The target is translation initiation factor IF-1 from the Parcubacteria group.

Target sequence: MNKEENKKTGVIIEALPSLSFKVKLEEGSEVIAHLAGKLRINRIKVMPGDKVLVELSPYDNHRGRIVYRLK

Starting minibinder sequence: GPSIVDAARRLLREARPYPVDRPRRRMERELRRLVREQRRVRGSSAAARRRVREALHVLWFDSKDLLEGARAAAQ

Backbone model:
């Protein structure tokens, strides 16, 4: 139930150091998100312009991780 | 209320019954290291403090994955 509320769709707008990314969420806010370990292990690459699913941190409104590359 | 450190600690404790000792113990060591680092950078630059907070978030997310994966494997 609560898992779905913590995930938002967005578009990567900037690549940052250490496999971190600035992502603009559909509701308009921006977050910093790192690439989830499962994506790194499977060598999934993302770049600016990619649509992604971001799991948000309950401890920081502007922080999350990219858990899936959409399109 | 619970801190991100407390939350990560709880997740790692919940992983103890499962056969994931090596990655769990590695994450427990990293958590202790980050807690020490957090104390060390308390009087340092905002950038240094931010880097520790970011590492704690990564560790918390990894702890969730460890527990979820362990539970899925035990089904």
């Amino acid at each position: 139930m609560n898992k779905e509320e913590n995930k938002k769709t967005g578009v990567i707008i900037e690549a940052l150091p250490s496999l971190s990314f600035k992502v603009k969420l559909e509701e308009g806010s921006e977050v910093i998100a790192h690439l989830a370990g499962k994506l790194r292990i499977n060598r999934i690459k993302v770049m600016p312009g990619d649509k992604v699913l971001v799991e948000l941190s309950p401890y920081d409104n502007h922080r999350g991780r990219i858990v899936y590359r959409l399109k | 209320g619970p801190s991100i450190v407390d939350a990560a600690r709880r997740l790692l404790r919940e992983a103890r019954p499962y056969p994931v000792d090596r990655p769990r113990r590695r994450m427990e060591r990293e958590l202790r290291r980050l807690v020490r680092e957090q104390r060390r950078v308390r009087g340092s630059s905002a950038a240094a403090r931010r880097r520790v907070r970011e590492a704690l978030h990564v560790l918390w997310f990894d702890s969730k994955d460890l527990l979820e994966g362990a539970r899925a494997a035990a089904q």

All structures and effects on binding here are computed predictions, plausible perhaps, but not measured.

Problem: The first trial takes the starting design as its template, the best design so far, and puts arginine in place of Ile4 in helix 1 and aspartate in place of Glu54 in helix 3. Ile4 rests against target Tyr59, while Glu54 lies along target Arg63 and forms a salt bridge with it. How does the pair fare?

Solution: Predicted affinity is lower, and the template stays. The model cannot place this binder reliably, so its contacts are unknown and neither change can be blamed alone.

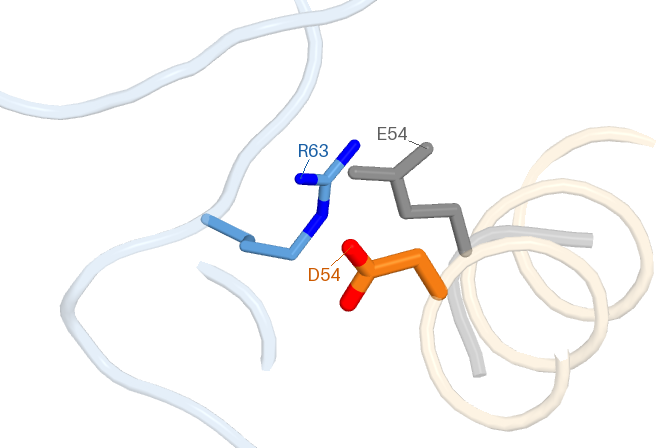
Aspartate in place of binder Glu54 near target Arg63, with the old side chain gray, the new one orange and the target blue. Only one of the repeated predictions is pictured each time, with dashes for its possible hydrogen bonds; the text goes by what most predictions agree on, which may be fewer bonds.

Problem: Glutamine goes in place of binder Glu54, setting a neutral amide where an acid pairs with target Arg63. What follows?

Solution: The change is predicted to stabilize the complex and joins the template. Gln54 hydrogen-bonds to Arg63, and binder His57 gains a contact with target Tyr59. A better fit nearby may outweigh the lost salt bridge.

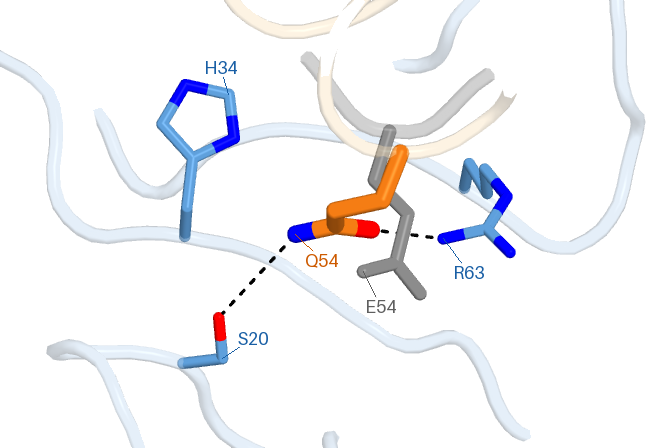
Glutamine in place of binder Glu54, with target Ser20, His34 and Arg63.

Problem: What happens with alanine in place of Ile4, the helix 1 residue that leans on target Tyr59?

Solution: Predicted affinity is much lower, and Ile4 stays. No dependable bound structure emerges, but a methyl group is probably too small to cover the tyrosine ring as isoleucine does.

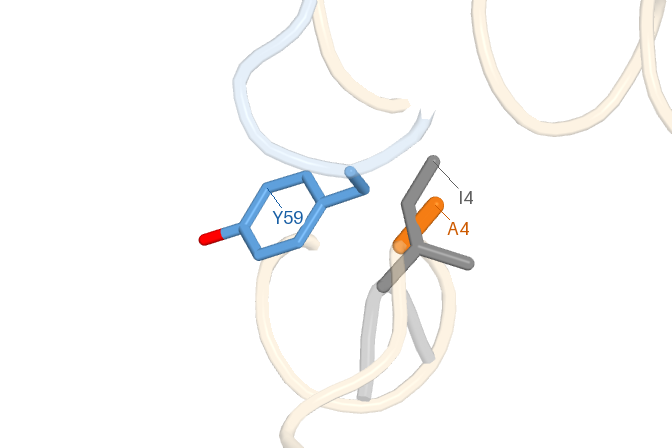
Alanine in place of binder Ile4, with target Tyr59.

Problem: Binder Phe61, in helix 3, nestles among target His34, Glu55, Ser57, Gly64 and Arg65. What does tyrosine in place of Phe61 do?

Solution: It is computed to be unfavorable and is dropped. Tyr61 keeps most of the packing and hydrogen-bonds to the backbone of target Glu55 and Ser57, but binder His57 loses its contact with target Tyr59. Accommodating the hydroxyl may cost more than those bonds return.

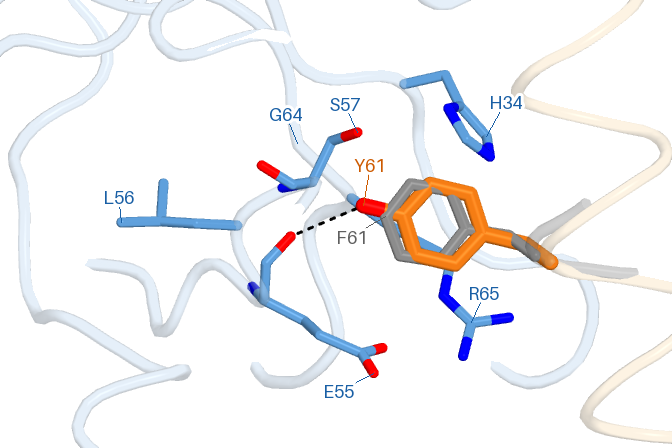
Tyrosine in place of binder Phe61, with target His34, Glu55, Ser57 and Arg65.

Problem: This trial puts serine in place of Lys64, a helix 3 residue that forms a salt bridge with target Glu55 but also sits near the positive charge of target Arg65. Which way does the balance tip?

Solution: The change is predicted to destabilize the complex, so Lys64 remains. Ser64 makes no lasting contact with the target, suggesting that the salt bridge is worth more than relief from the repulsion.

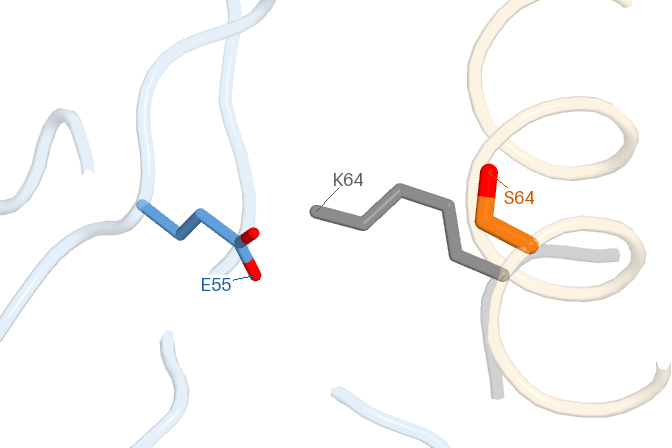
Serine in place of binder Lys64, with target Glu55.

Problem: The binder receives tryptophan in place of Pro2 and asparagine in place of His57. Pro2, in a loop, only grazes target Tyr59. His57, in helix 3, hydrogen-bonds to target Ser57 and lies against target Tyr59 and Arg63. What is the result?

Solution: Predicted affinity is far lower, and neither change is kept. The bound arrangement is uncertain. Losing the histidine ring is a plausible cause, though the bulky tryptophan could also contribute.

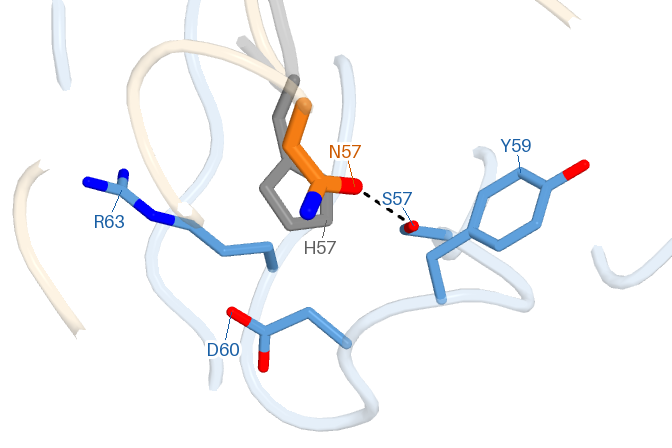
Asparagine in place of binder His57, with target Ser57, Tyr59, Asp60 and Arg63.

Problem: Binder Gln54 hydrogen-bonds to target Arg63, and binder His57 touches target Ser57, Tyr59 and Arg63. What comes of tryptophan in place of Gln54 together with threonine in place of His57?

Solution: The pair is computed to be strongly unfavorable, leaving the template as it is. There is no trustworthy structure to inspect. Tryptophan may crowd Arg63, or threonine may fall short of the histidine's partners.

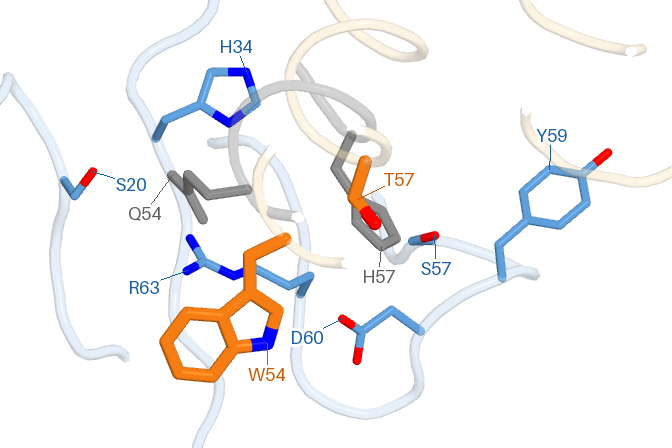
Tryptophan in place of binder Gln54 and threonine in place of His57, with target Ser57, Tyr59 and Arg63.

Problem: Helix 3 takes aspartate in place of Arg50 and leucine in place of Arg53. Arg50 just brushes target Arg63, and Arg53 holds its positive charge close to that same residue. How does the complex respond?

Solution: Predicted affinity is higher, and both changes enter the template. Asp50 forms a salt bridge with Arg63, while Leu53 presses against it. Trading repulsion for attraction and nonpolar contact likely helps, though the share of each change is unknown.

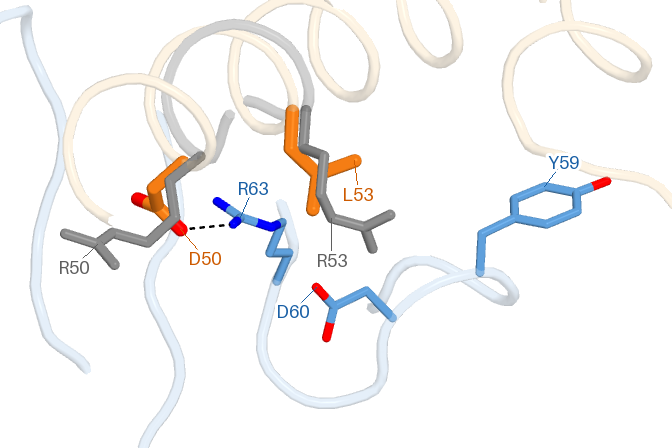
Aspartate in place of binder Arg50 and leucine in place of Arg53, with target Tyr59, Asp60 and Arg63.

Problem: Binder Ser3 sits in a loop and makes only glancing contact with target Tyr59. What is the effect of threonine in place of Ser3?

Solution: Predicted affinity is about the same, and the template keeps serine. Thr3 also just skims Tyr59, so its extra methyl group seems to find little to do.

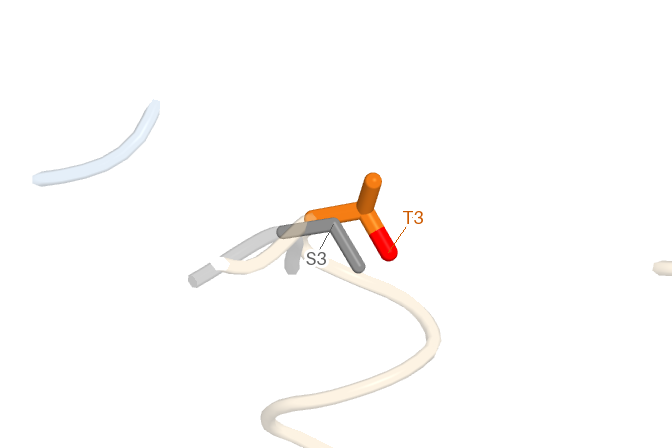
Threonine in place of binder Ser3, with no target residue near enough to draw.

Problem: In helix 3, Val58 sits against target His34. How does leucine in place of Val58 fare?

Solution: It is predicted to destabilize the complex greatly, and valine stays. Leu58 still touches His34, so the contacts alone do not explain the loss. The longer side chain may fit poorly in a tight space.

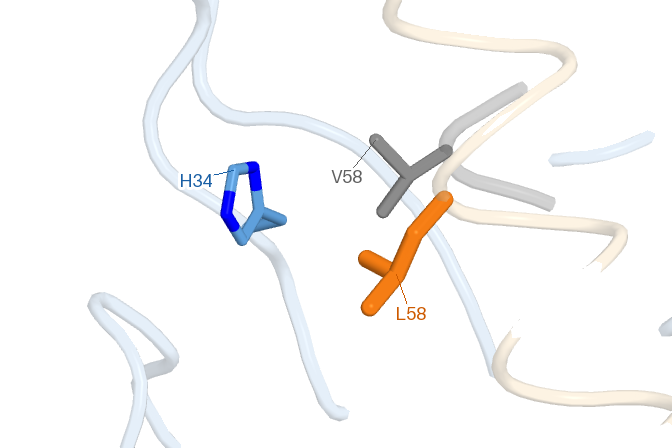
Leucine in place of binder Val58, with target His34.

Problem: Leucine in place of binder Phe61 offers an aliphatic side chain where the ring meets target His34, Glu55, Ser57, Gly64 and Arg65. What happens?

Solution: Much lower predicted affinity rules the change out. The model settles on no reliable complex. Nonpolar character alone is apparently not enough here, and the size and flatness of the ring probably matter.

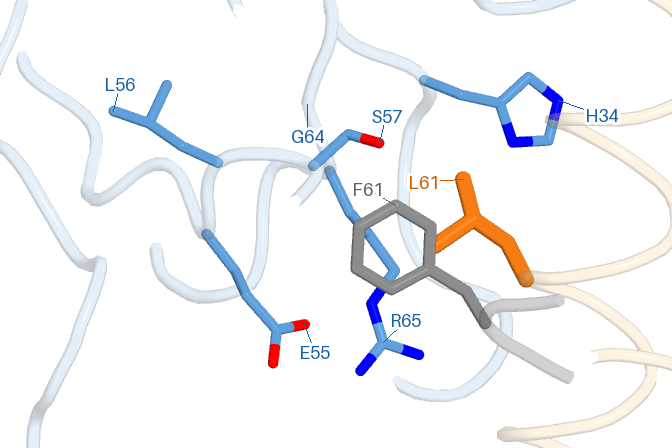
Leucine in place of binder Phe61, with target His34, Glu55, Gly64 and Arg65.

Problem: The methyl group of Ala7, in helix 1, rests on target Tyr59. What does glycine in place of Ala7 bring?

Solution: The change is computed to be favorable and is carried forward. Gly7 hardly contacts Tyr59, and glycine usually weakens a helix, so the gain has no clear explanation. Perhaps the extra room lets the tyrosine settle more comfortably.

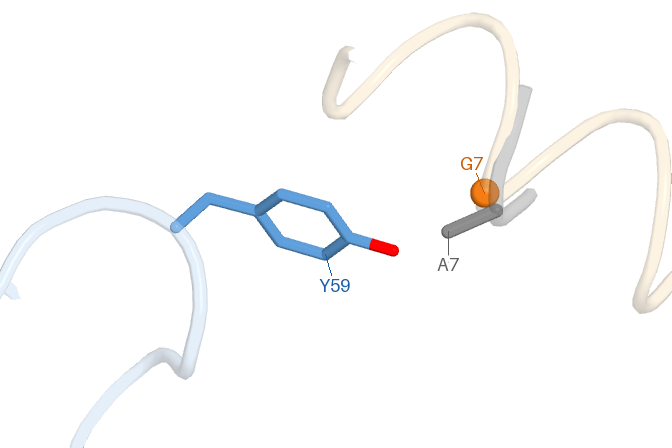
Glycine in place of binder Ala7, with target Tyr59.

Problem: Target Arg63 has a salt bridge with binder Asp50 and a hydrogen bond with binder Gln54. What if serine goes in place of Asp50 and aspartate in place of Gln54?

Solution: The computed effect is roughly neutral, and the template is unchanged. Ser50 now supplies the hydrogen bond and Asp54 the salt bridge. The positions swap roles, which probably leaves Arg63 similarly satisfied.

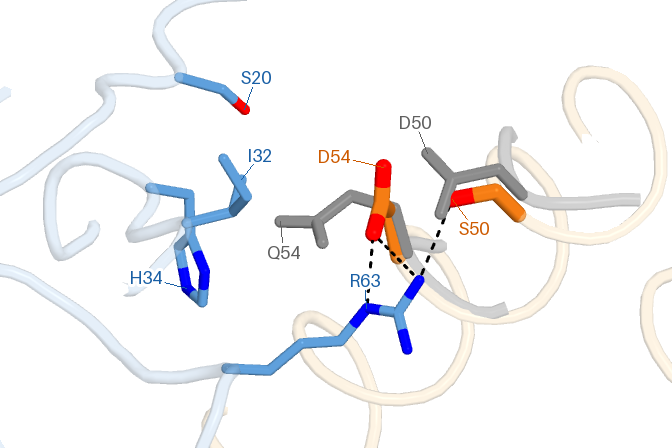
Serine in place of binder Asp50 and aspartate in place of Gln54, with target Ser20, Ile32, His34 and Arg63.

Problem: Aspartate in place of binder Phe61 brings a small acid to the ring's site among target His34, Glu55, Ser57, Gly64 and Arg65. How is it received?

Solution: The complex is predicted to be greatly destabilized, and Phe61 stays. Asp61 hydrogen-bonds to His34 and forms a salt bridge with Arg65, but covers less of the site and lies near the negative Glu55. Lost packing and repulsion likely outweigh the new polar bonds.

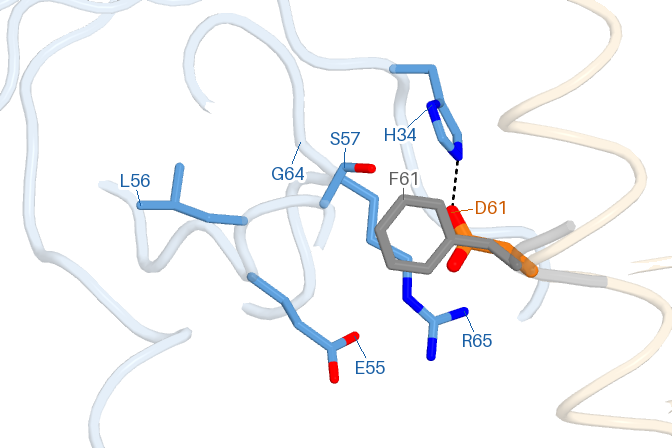
Aspartate in place of binder Phe61, with target His34, Glu55 and Arg65.

Problem: With Gly7 now in the template, threonine is again tried in place of Ser3, the loop residue at the fringe of target Tyr59. What is the outcome in this setting?

Solution: Predicted affinity is essentially unchanged, so serine remains. Thr3 still scarcely reaches Tyr59, consistent with a position at the edge of the interface.

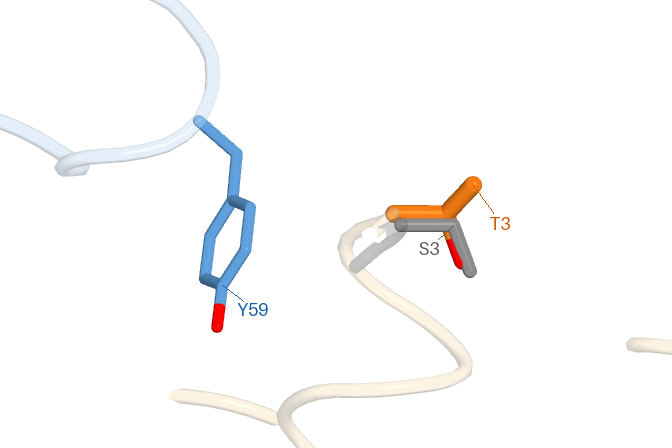
Threonine in place of binder Ser3, with target Tyr59.

Problem: This trial combines histidine in place of binder Ile4, which contacts target Tyr59, with tryptophan in place of binder Phe61, which contacts target His34, Glu55, Ser57, Gly64 and Arg65. How do the new rings fare?

Solution: Together they are computed to be unfavorable and are set aside. His4 keeps the Tyr59 contact and hydrogen-bonds to Ser57, while Trp61 no longer lies against Ser57 or Gly64. Binder Pro2 gains packing with Tyr59 and binder His57 with Gly64, but His57 loses its hydrogen bond to Ser57, and binder Lys64 parts from Glu55 and Arg65. The interface seems to shift at a net cost that cannot be assigned to either change.

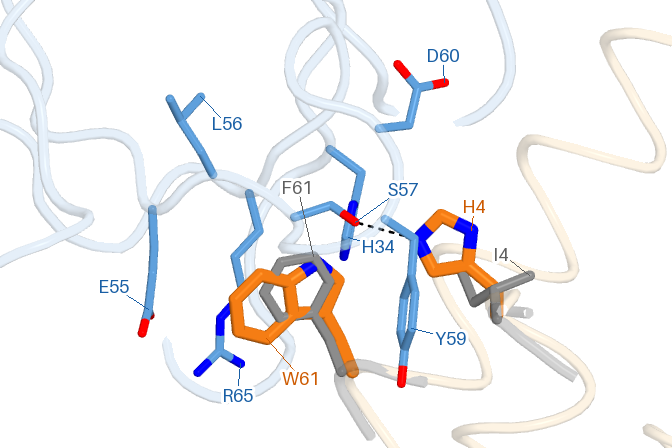
Histidine in place of binder Ile4 and tryptophan in place of Phe61, with target His34, Glu55, Ser57, Tyr59 and Arg65.

Problem: Helix 3 receives valine in place of Trp60 and glutamate in place of Phe61. Trp60 covers Pro58 and Tyr59 in a target loop, and Phe61 fills the neighboring site by target His34, Glu55 and Arg65. What results?

Solution: Predicted affinity is far lower, and the template stands. The binder's placement is too uncertain to read contacts from, but removing both aromatic side chains probably strips away much of the nonpolar interface.

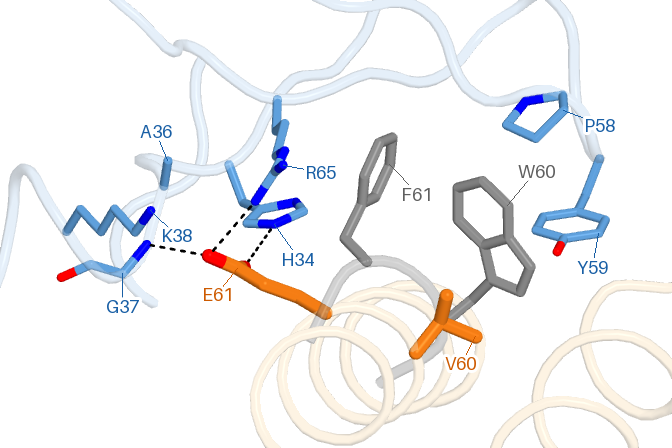
Valine in place of binder Trp60 and glutamate in place of Phe61, with target His34, Pro58, Tyr59 and Arg65.

Problem: Binder Leu53 lies along target Arg63. What does tyrosine in place of Leu53 do?

Solution: It makes little difference to predicted affinity, and leucine is retained. Tyr53 keeps the Arg63 contact and also reaches target Asp60, touching it and forming a hydrogen bond. That bond may merely replace ones made with water.

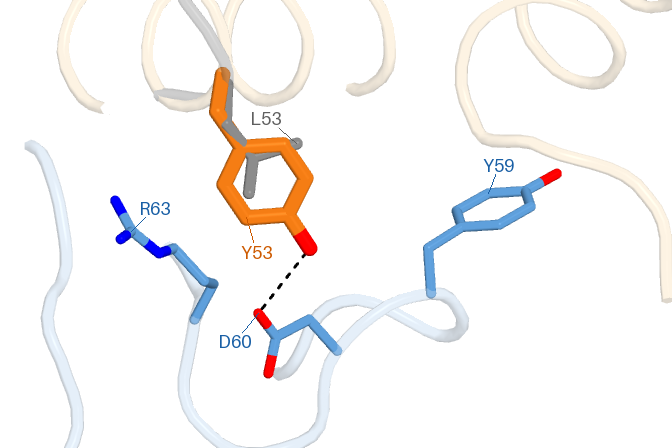
Tyrosine in place of binder Leu53, with target Tyr59, Asp60 and Arg63.

Problem: What happens when the only change is valine in place of binder Trp60, whose rings span target Pro58 and Tyr59?

Solution: The change is predicted to destabilize the complex and is not kept. Val60 touches Tyr59 but loses Pro58, probably because it is too small to span both.

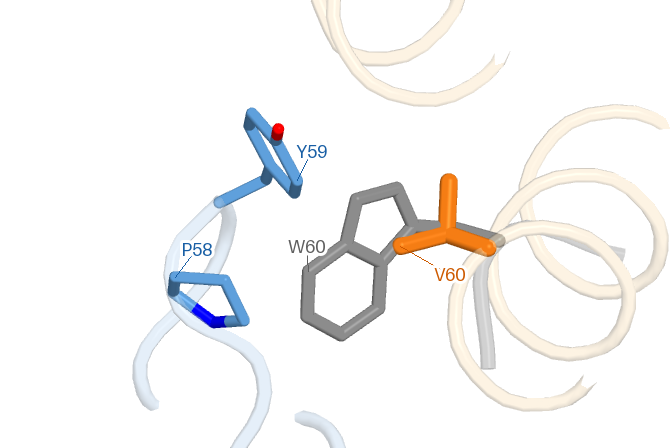
Valine in place of binder Trp60, with target Pro58 and Tyr59.

The best design overall has glycine in place of Ala7, aspartate in place of Arg50, leucine in place of Arg53 and glutamine in place of Glu54. Its predicted affinity is much higher than that of the starting design, and its interface is modelled with confidence.

Final sequence: GPSIVDGARRLLREARPYPVDRPRRRMERELRRLVREQRRVRGSSAAARDRVLQALHVLWFDSKDLLEGARAAAQ

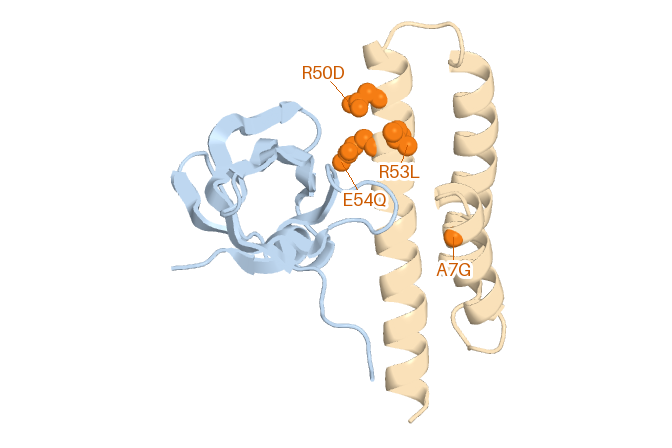
The whole final complex, with the target pale blue, the binder pale orange and the side chains that differ from the start as orange spheres.

The predictions favor a binder whose helix 3 presents closely fitted nonpolar side chains. Phenylalanine at position 61 suits the site among target His34, Glu55, Ser57, Gly64 and Arg65 better than any replacement tried. Beside it, position 58 favors a compact valine against target His34, and position 60 a broad tryptophan over target Pro58 and Tyr59. Helix 1 does best with isoleucine at position 4 against that tyrosine and glycine at position 7.

Around this core, the predictions favor complementary polar partners. Target Arg63 is well served by an acid and a neutral hydrogen-bonding residue at binder positions 50 and 54, in either order, with leucine or tyrosine at 53. Binder Lys64 pairs usefully with target Glu55. The best design also keeps His57 bonded to target Ser57 and Asp65 paired with target Arg65, although no trial isolates either.

The predictions argue against crowding positive charges around target Arg63, shrinking binder Ile4, Trp60 or Lys64, lengthening Val58, or giving up the fit of Phe61 for extra hydrogen bonds or a salt bridge.